User: The target is the Rho termination protein of a candidate division KSB3 bacterium, possibly just one domain.

Target sequence: MDLKTLKKMPVPKLREEALKFDDLHGVHGMNKSQLIDALKEKYGITEEAREREDLHARKLNIKARIRKLKAEKAQATQDGDSEKVTNLRKRLHRERHLLKKIARKAKAQSLANA

Starting binder: SEVRRRAEEVLEEYERKMRRAKNPEELDKIFEEAEDRLAEVIDEYVEDEDLEYLERLSDWGWMRLFRVDKRRLKYLLRQQ

Predicted structure:
Amino acid sequence: MDLKTLKKMPVPKLREEALKFDDLHGVHGMNKSQLIDALKEKYGITEEAREREDLHARKLNIKARIRKLKAEKAQATQDGDSEKVTNLRKRLHRERHLLKKIARKAKAQSLANA
Amino acid sequence: SEVRRRAEEVLEEYERKMRRAKNPEELDKIFEEAEDRLAEVIDEYVEDEDLEYLERLSDWGWMRLFRVDKRRLKYLLRQQ
């Protein structure tokens, strides 16, 4: 259960989820924002966890593109097409650079906080 | 700078290896190893150096490797 899923739920579904917790009181009187806040606490959802989830999704998309480009490059090599291989290596570099940029920012922030 | 000096050492080593690659598959493996080694050197300095400088150094190093790769690849594919 993540914050994106909670925000997409209509109030009746959010209320149904909140009622599963016997220590939540006044659920029928809560508006959508109040229901989401209560469920965030019960599910342990934090802004830091949301940011990590978004970053993870971004990394997965980049990795998927890299896999496709690698397969295309292998085919172009087999075809003897040096121009296409060269172009695909440039495109692969850009995708790998995006991954490295993300990783370097995370490392720099971690070291600064230590 | 120390990071540039260390990056240049990696580049010179791998440029020599790439010029000796016997086939496109070997060349590709050497190039990817060179990219990983260059990234390892640069990553040691993310606390000590400006990130924009490190990014420019990374791009500069990659372009050097790319020029060697392009020339060697053209030669190897003509040998097929």

Expert: All structures and binding outcomes here are computed predictions, with no measurements behind them.

User: In the first round, is binding tighter or looser after D43E? The binder's D43, in helix 2, forms a salt bridge with the target's R104 and a backbone hydrogen bond with its K107.

Expert: Neither, really, in the prediction. The longer glutamate finds no steady partner, and several other helix 2 contacts fade, so the contacts don't explain the tie. The starting binder remains the parent sequence.

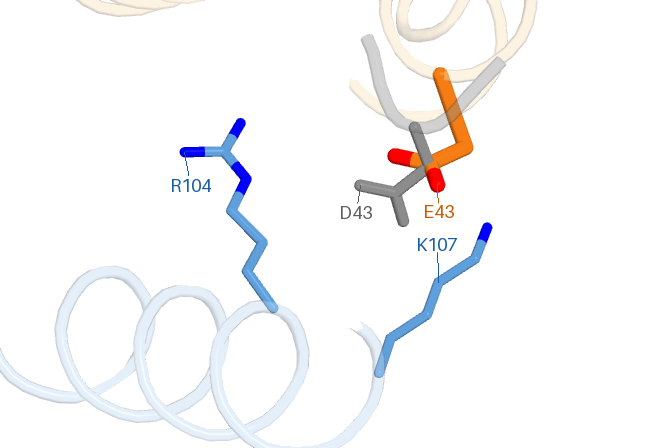
D43E beside target R104 and K107, with the old side chain gray, the new one orange and target residues blue. Each close-up shows one of several predicted models, with close polar atoms joined by dashes; some don't hold up in repeat predictions, and the text doesn't count them.

User: Categorise E32Q. This helix 2 glutamate pairs with the target's R96.

Expert: Predicted to be affinity-reducing, so it is dropped. Q32 has no lasting contact, and the binder's E35 and D43 lose their salt bridges too. Negative charge here probably helps seat the helix against a basic surface.

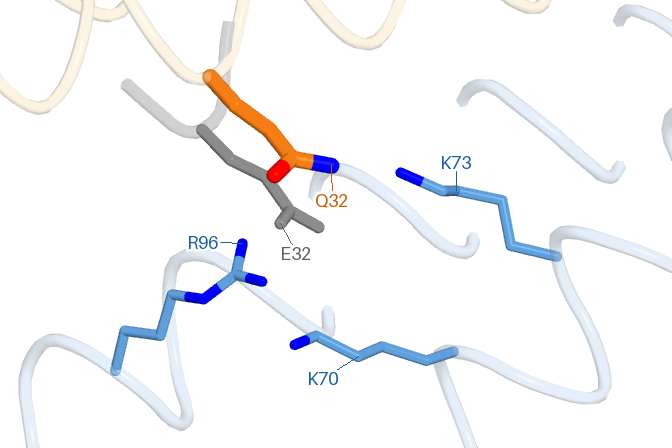
E32Q with target K70, K73 and R96.

User: Suppose E44R were present, at a helix 2 position with no steady target contact. Would the binder be poorer?

Expert: No, it is modelled as about as good as before. R44 also stays clear of the target, which may be why the charge reversal is tolerated, though the binder's D43 loses its hydrogen bond. The parent sequence stands.

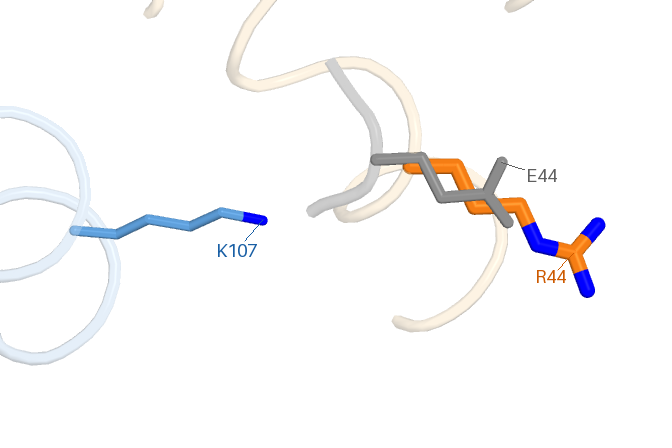
E44R with target K107.

User: Should I prioritize D69Y? D69, in helix 3, makes a salt bridge with the target's R89.

Expert: There is no particular reason to, as predicted binding is unchanged. The tyrosine lies against target T86 and R89, while the binder's E32 switches from R96 to R89, perhaps compensating for the lost charge. D69 stays.

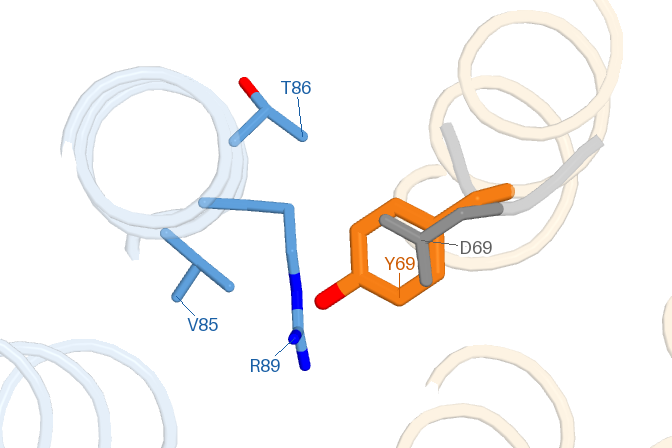
D69Y with target V85, T86 and R89.

User: Does A39G weaken or strengthen the grip? This helix 2 alanine rests against the target's K100.

Expert: Neither, the computed grip is essentially unchanged. Glycine only grazes target K100 and R104, suggesting that the methyl group contributes little. The substitution is not kept.

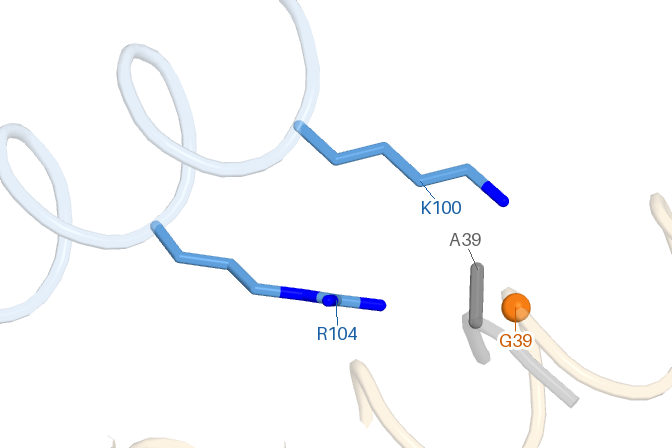
A39G with target K100 and R104.

User: Tighter or looser after A39R/E44R, replacing that same alanine and the non-contacting glutamate?

Expert: Neither is predicted, so the parent sequence holds. R39 just brushes target K100, R44 has no steady partner, and the binder's D43 and V46 lose hold of target R104. The contacts don't show why this costs so little.

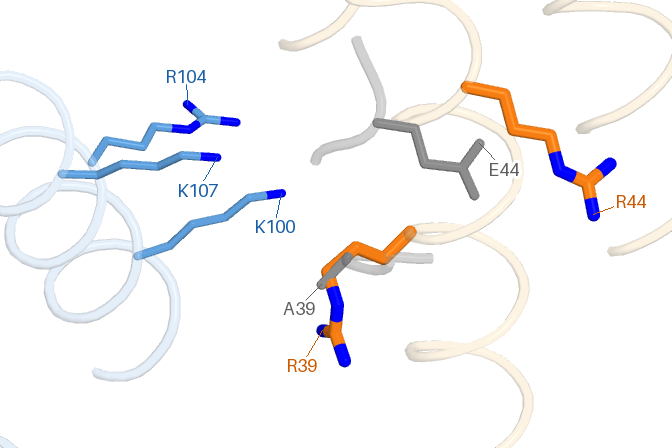
A39R/E44R with target K100, R104 and K107.

User: Categorise A34G/I42M, both in helix 2. A34 has no steady contact, and I42 hardly reaches the target's R104.

Expert: Affinity-enhancing in the model, and this becomes the parent sequence. G34 stays out of contact, while M42 settles against R104. The binder's D36 replaces E32 as partner to target R96, and D59 gains a hydrogen bond to target H93. Flexible methionine may suit the arginine's hydrocarbon stem, but neither substitution is tested alone.

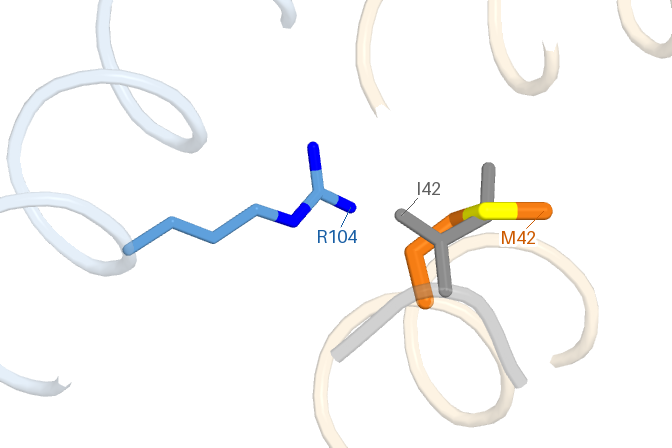
I42M with target R104.

User: Suppose L73F were added, where the helix 3 leucine touches the target's S82 and V85. Would the binder be poorer?

Expert: No, it is predicted to be better, and L73F is carried forward. The binder shifts, with F73 against target T86 and R89. Its F31 moves from target R89 to H93, D36 pairs with target K100, and P24 leaves target T77. The broad ring probably favors this new seating.

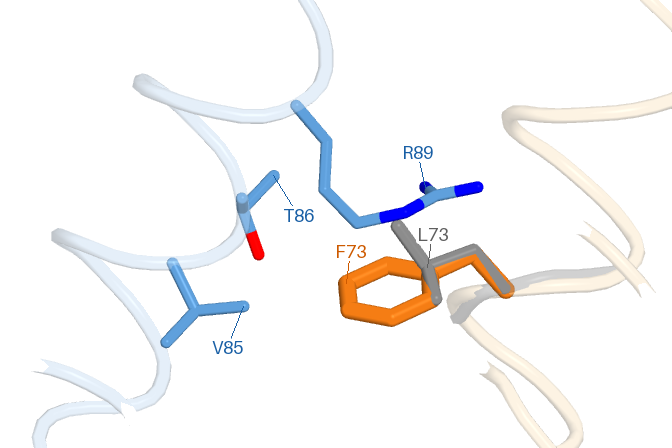
L73F with target V85, T86 and R89, the old binder laid onto the new pose.

User: Should I prioritize D69L? In this pose, D69 still pairs with the target's R89.

Expert: No, deprioritize it, as predicted binding falls sharply. Leucine touches R89 without balancing its charge, and the binder's F31 and D36 lose their newly gained contacts. Since tyrosine is tolerated before the shift, the need for aspartate may belong to this pose.

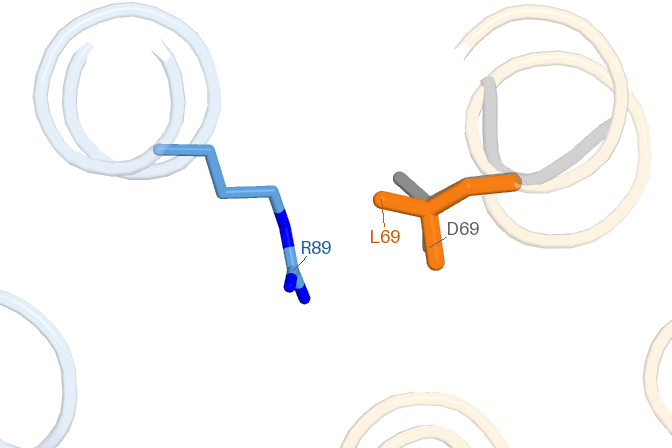
D69L with target R89, the old binder laid onto the new pose.

User: Does L77M weaken or strengthen the grip? L77, late in helix 3, sits against the target's S82.

Expert: Neither, the modelled grip hardly changes. Methionine only skims S82, so this edge contact seems to matter little. L77 stays.

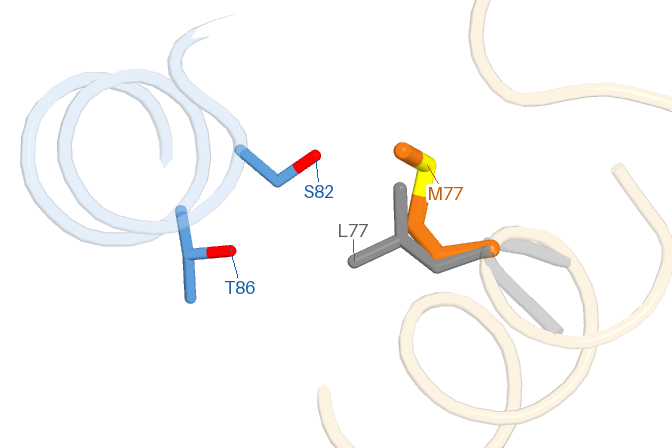
L77M with target S82 and T86.

User: Tighter or looser after V46A? This helix 2 valine nestles against the target's R104 and A108.

Expert: Looser, by prediction, so valine stays. Alanine loses both contacts and just grazes target L111, while the binder's D43 loses its hydrogen bond to target K107. Valine's bulk likely supports this end of the interface.

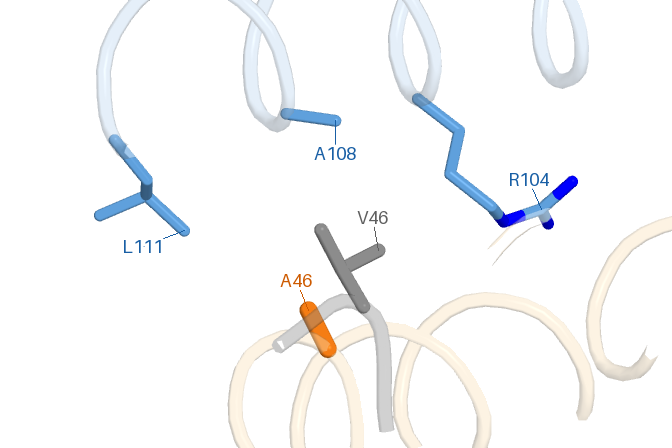
V46A with target R104, A108 and L111.

User: Categorise F31N/D69Y. F31, in helix 2, leans on the target's H93, and D69 pairs with its R89.

Expert: Predicted to be strongly affinity-reducing, and discarded. The binder cannot be placed reliably, so its new contacts are unknown. Losing both an aromatic contact and a salt bridge could explain this, but the blame cannot be divided.

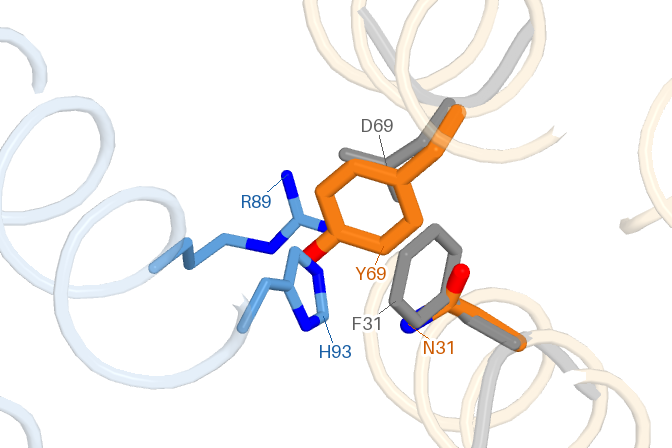
F31N/D69Y with target R89 and H93, the variant laid onto the earlier design's pose.

User: Suppose F66W were present, where the helix 3 phenylalanine lies along the target's K90. Would the binder be poorer?

Expert: No, the prediction is a better one, and it becomes the parent sequence. Tryptophan covers both K90 and target H93, while the binder's E32 gains a hydrogen bond to H93 and a salt bridge to target K100. The larger ring probably fills the space between lysine and histidine more fully.

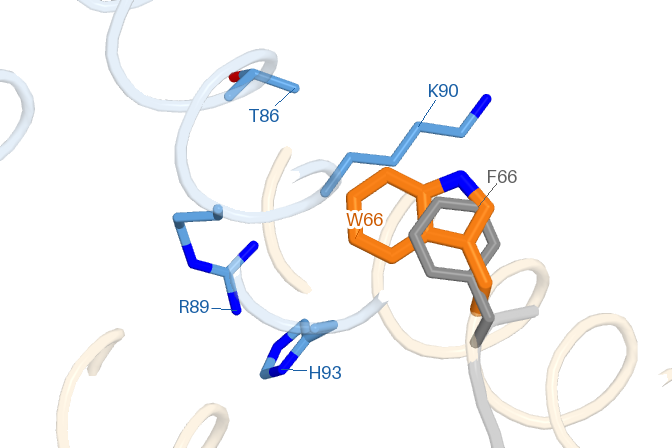
F66W with target T86, R89, K90 and H93.

User: Should I prioritize D69E, lengthening the acid that pairs with the target's R89?

Expert: No, computed binding falls steeply, so D69 stays. The salt bridge survives, but the binder's E32 loses its links to target H93 and K100. Charge alone seems insufficient here, and the extra length may nudge the binder out of register.

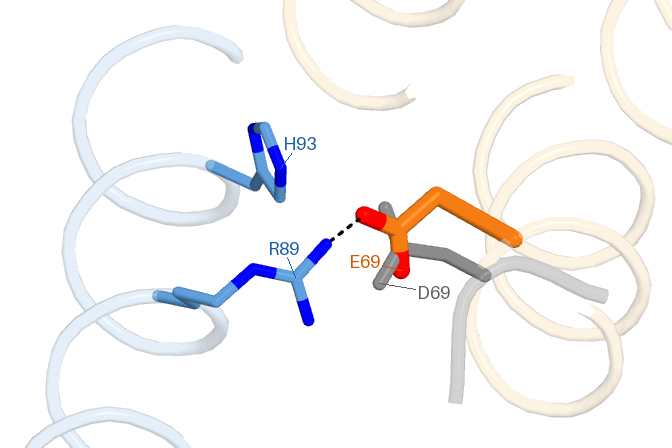
D69E with target R89 and H93.

User: Does E32Q/D69N weaken or strengthen the grip? E32 now engages the target's H93, R96 and K100, and D69 its R89.

Expert: It weakens the predicted grip and is dropped. Q32 scarcely meets H93 and R96, N69 holds R89 by a hydrogen bond instead of a salt bridge, and the binder's E35 loses target H97. Either lost charge could matter, though E32Q alone also hurts the starting binder.

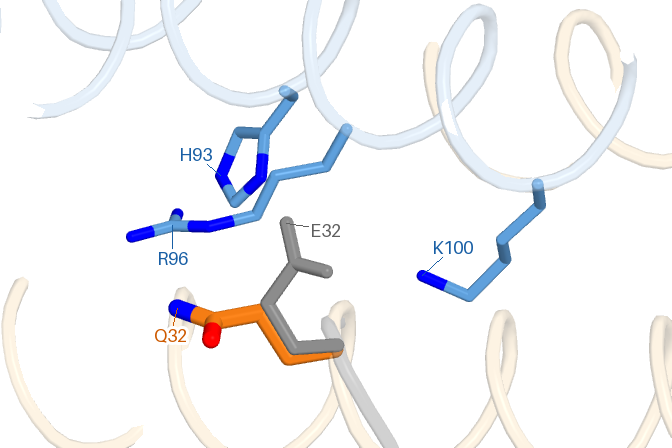
E32Q with target H93, R96 and K100.

User: Tighter or looser after E55Q? This helix 3 glutamate touches the target's K101 and forms a salt bridge with its R104.

Expert: Neither, really, as modelled. Glutamine still touches K101 and hydrogen bonds to its backbone and to R104, plausibly making up for the salt bridge. The parent sequence keeps E55.

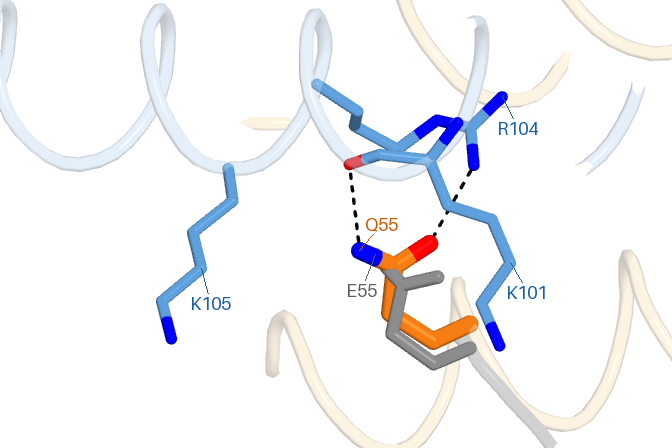
E55Q with target K101, R104 and K105.

User: Categorise E47L. E47, in helix 2, rests on the target's L111.

Expert: Affinity-neutral in the prediction, so it is not adopted. Leucine touches the same residue, and a greasier side chain apparently adds little at this rim.

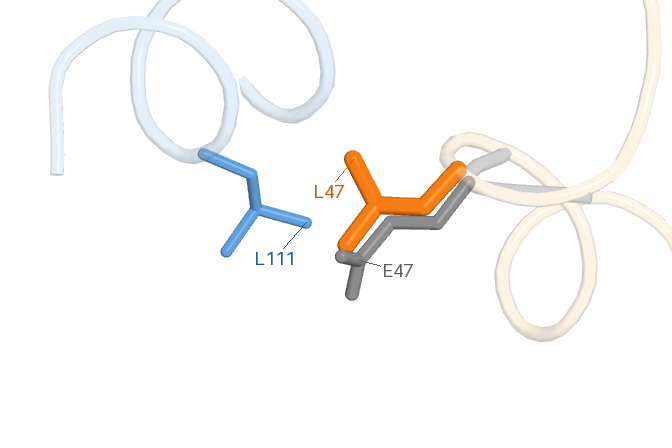
E47L with target L111.

User: Which design is best overall?

Expert: The one carrying A34G/I42M/F66W/L73F, predicted to bind far better than the start, with a confidently modelled interface.

Final binder: SEVRRRAEEVLEEYERKMRRAKNPEELDKIFEEGEDRLAEVMDEYVEDEDLEYLERLSDWGWMRLWRVDKRRFKYLLRQQ

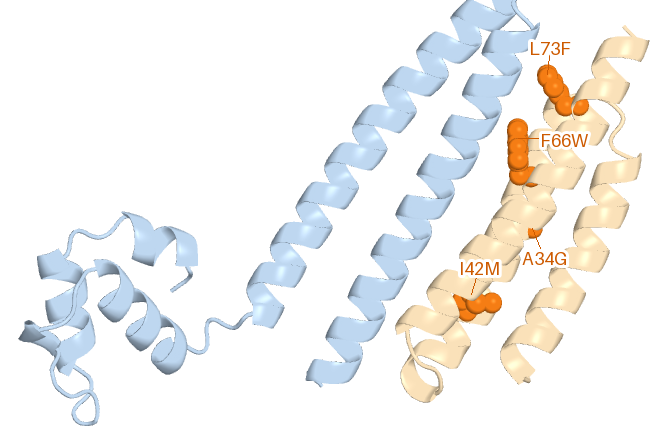
The whole final complex, target pale blue and binder pale orange, with side chains that differ from the start as orange spheres.

User: What does this target want from a binder?

Expert: The predictions favor aromatic rings and well-placed acids along its basic helical face. Large rings suit binder positions 66 and 73, with tryptophan against target K90 and H93 and phenylalanine against T86 and R89. The binder's F31 and W62 also surround H93, though neither is tested alone. Around target R104, the predictions favor valine over alanine at binder position 46, and possibly methionine at 42.

Among the acids, they favor glutamate at binder position 32, facing target H93, R96 and K100, and aspartate at 69, facing R89. Binder position 55 accepts a neutral amide, and the substitutions tried at 39, 43, 44, 47 and 77 make little predicted difference. They argue against neutralising E32, shrinking V46 or, in the final pose, replacing D69, even with another acid.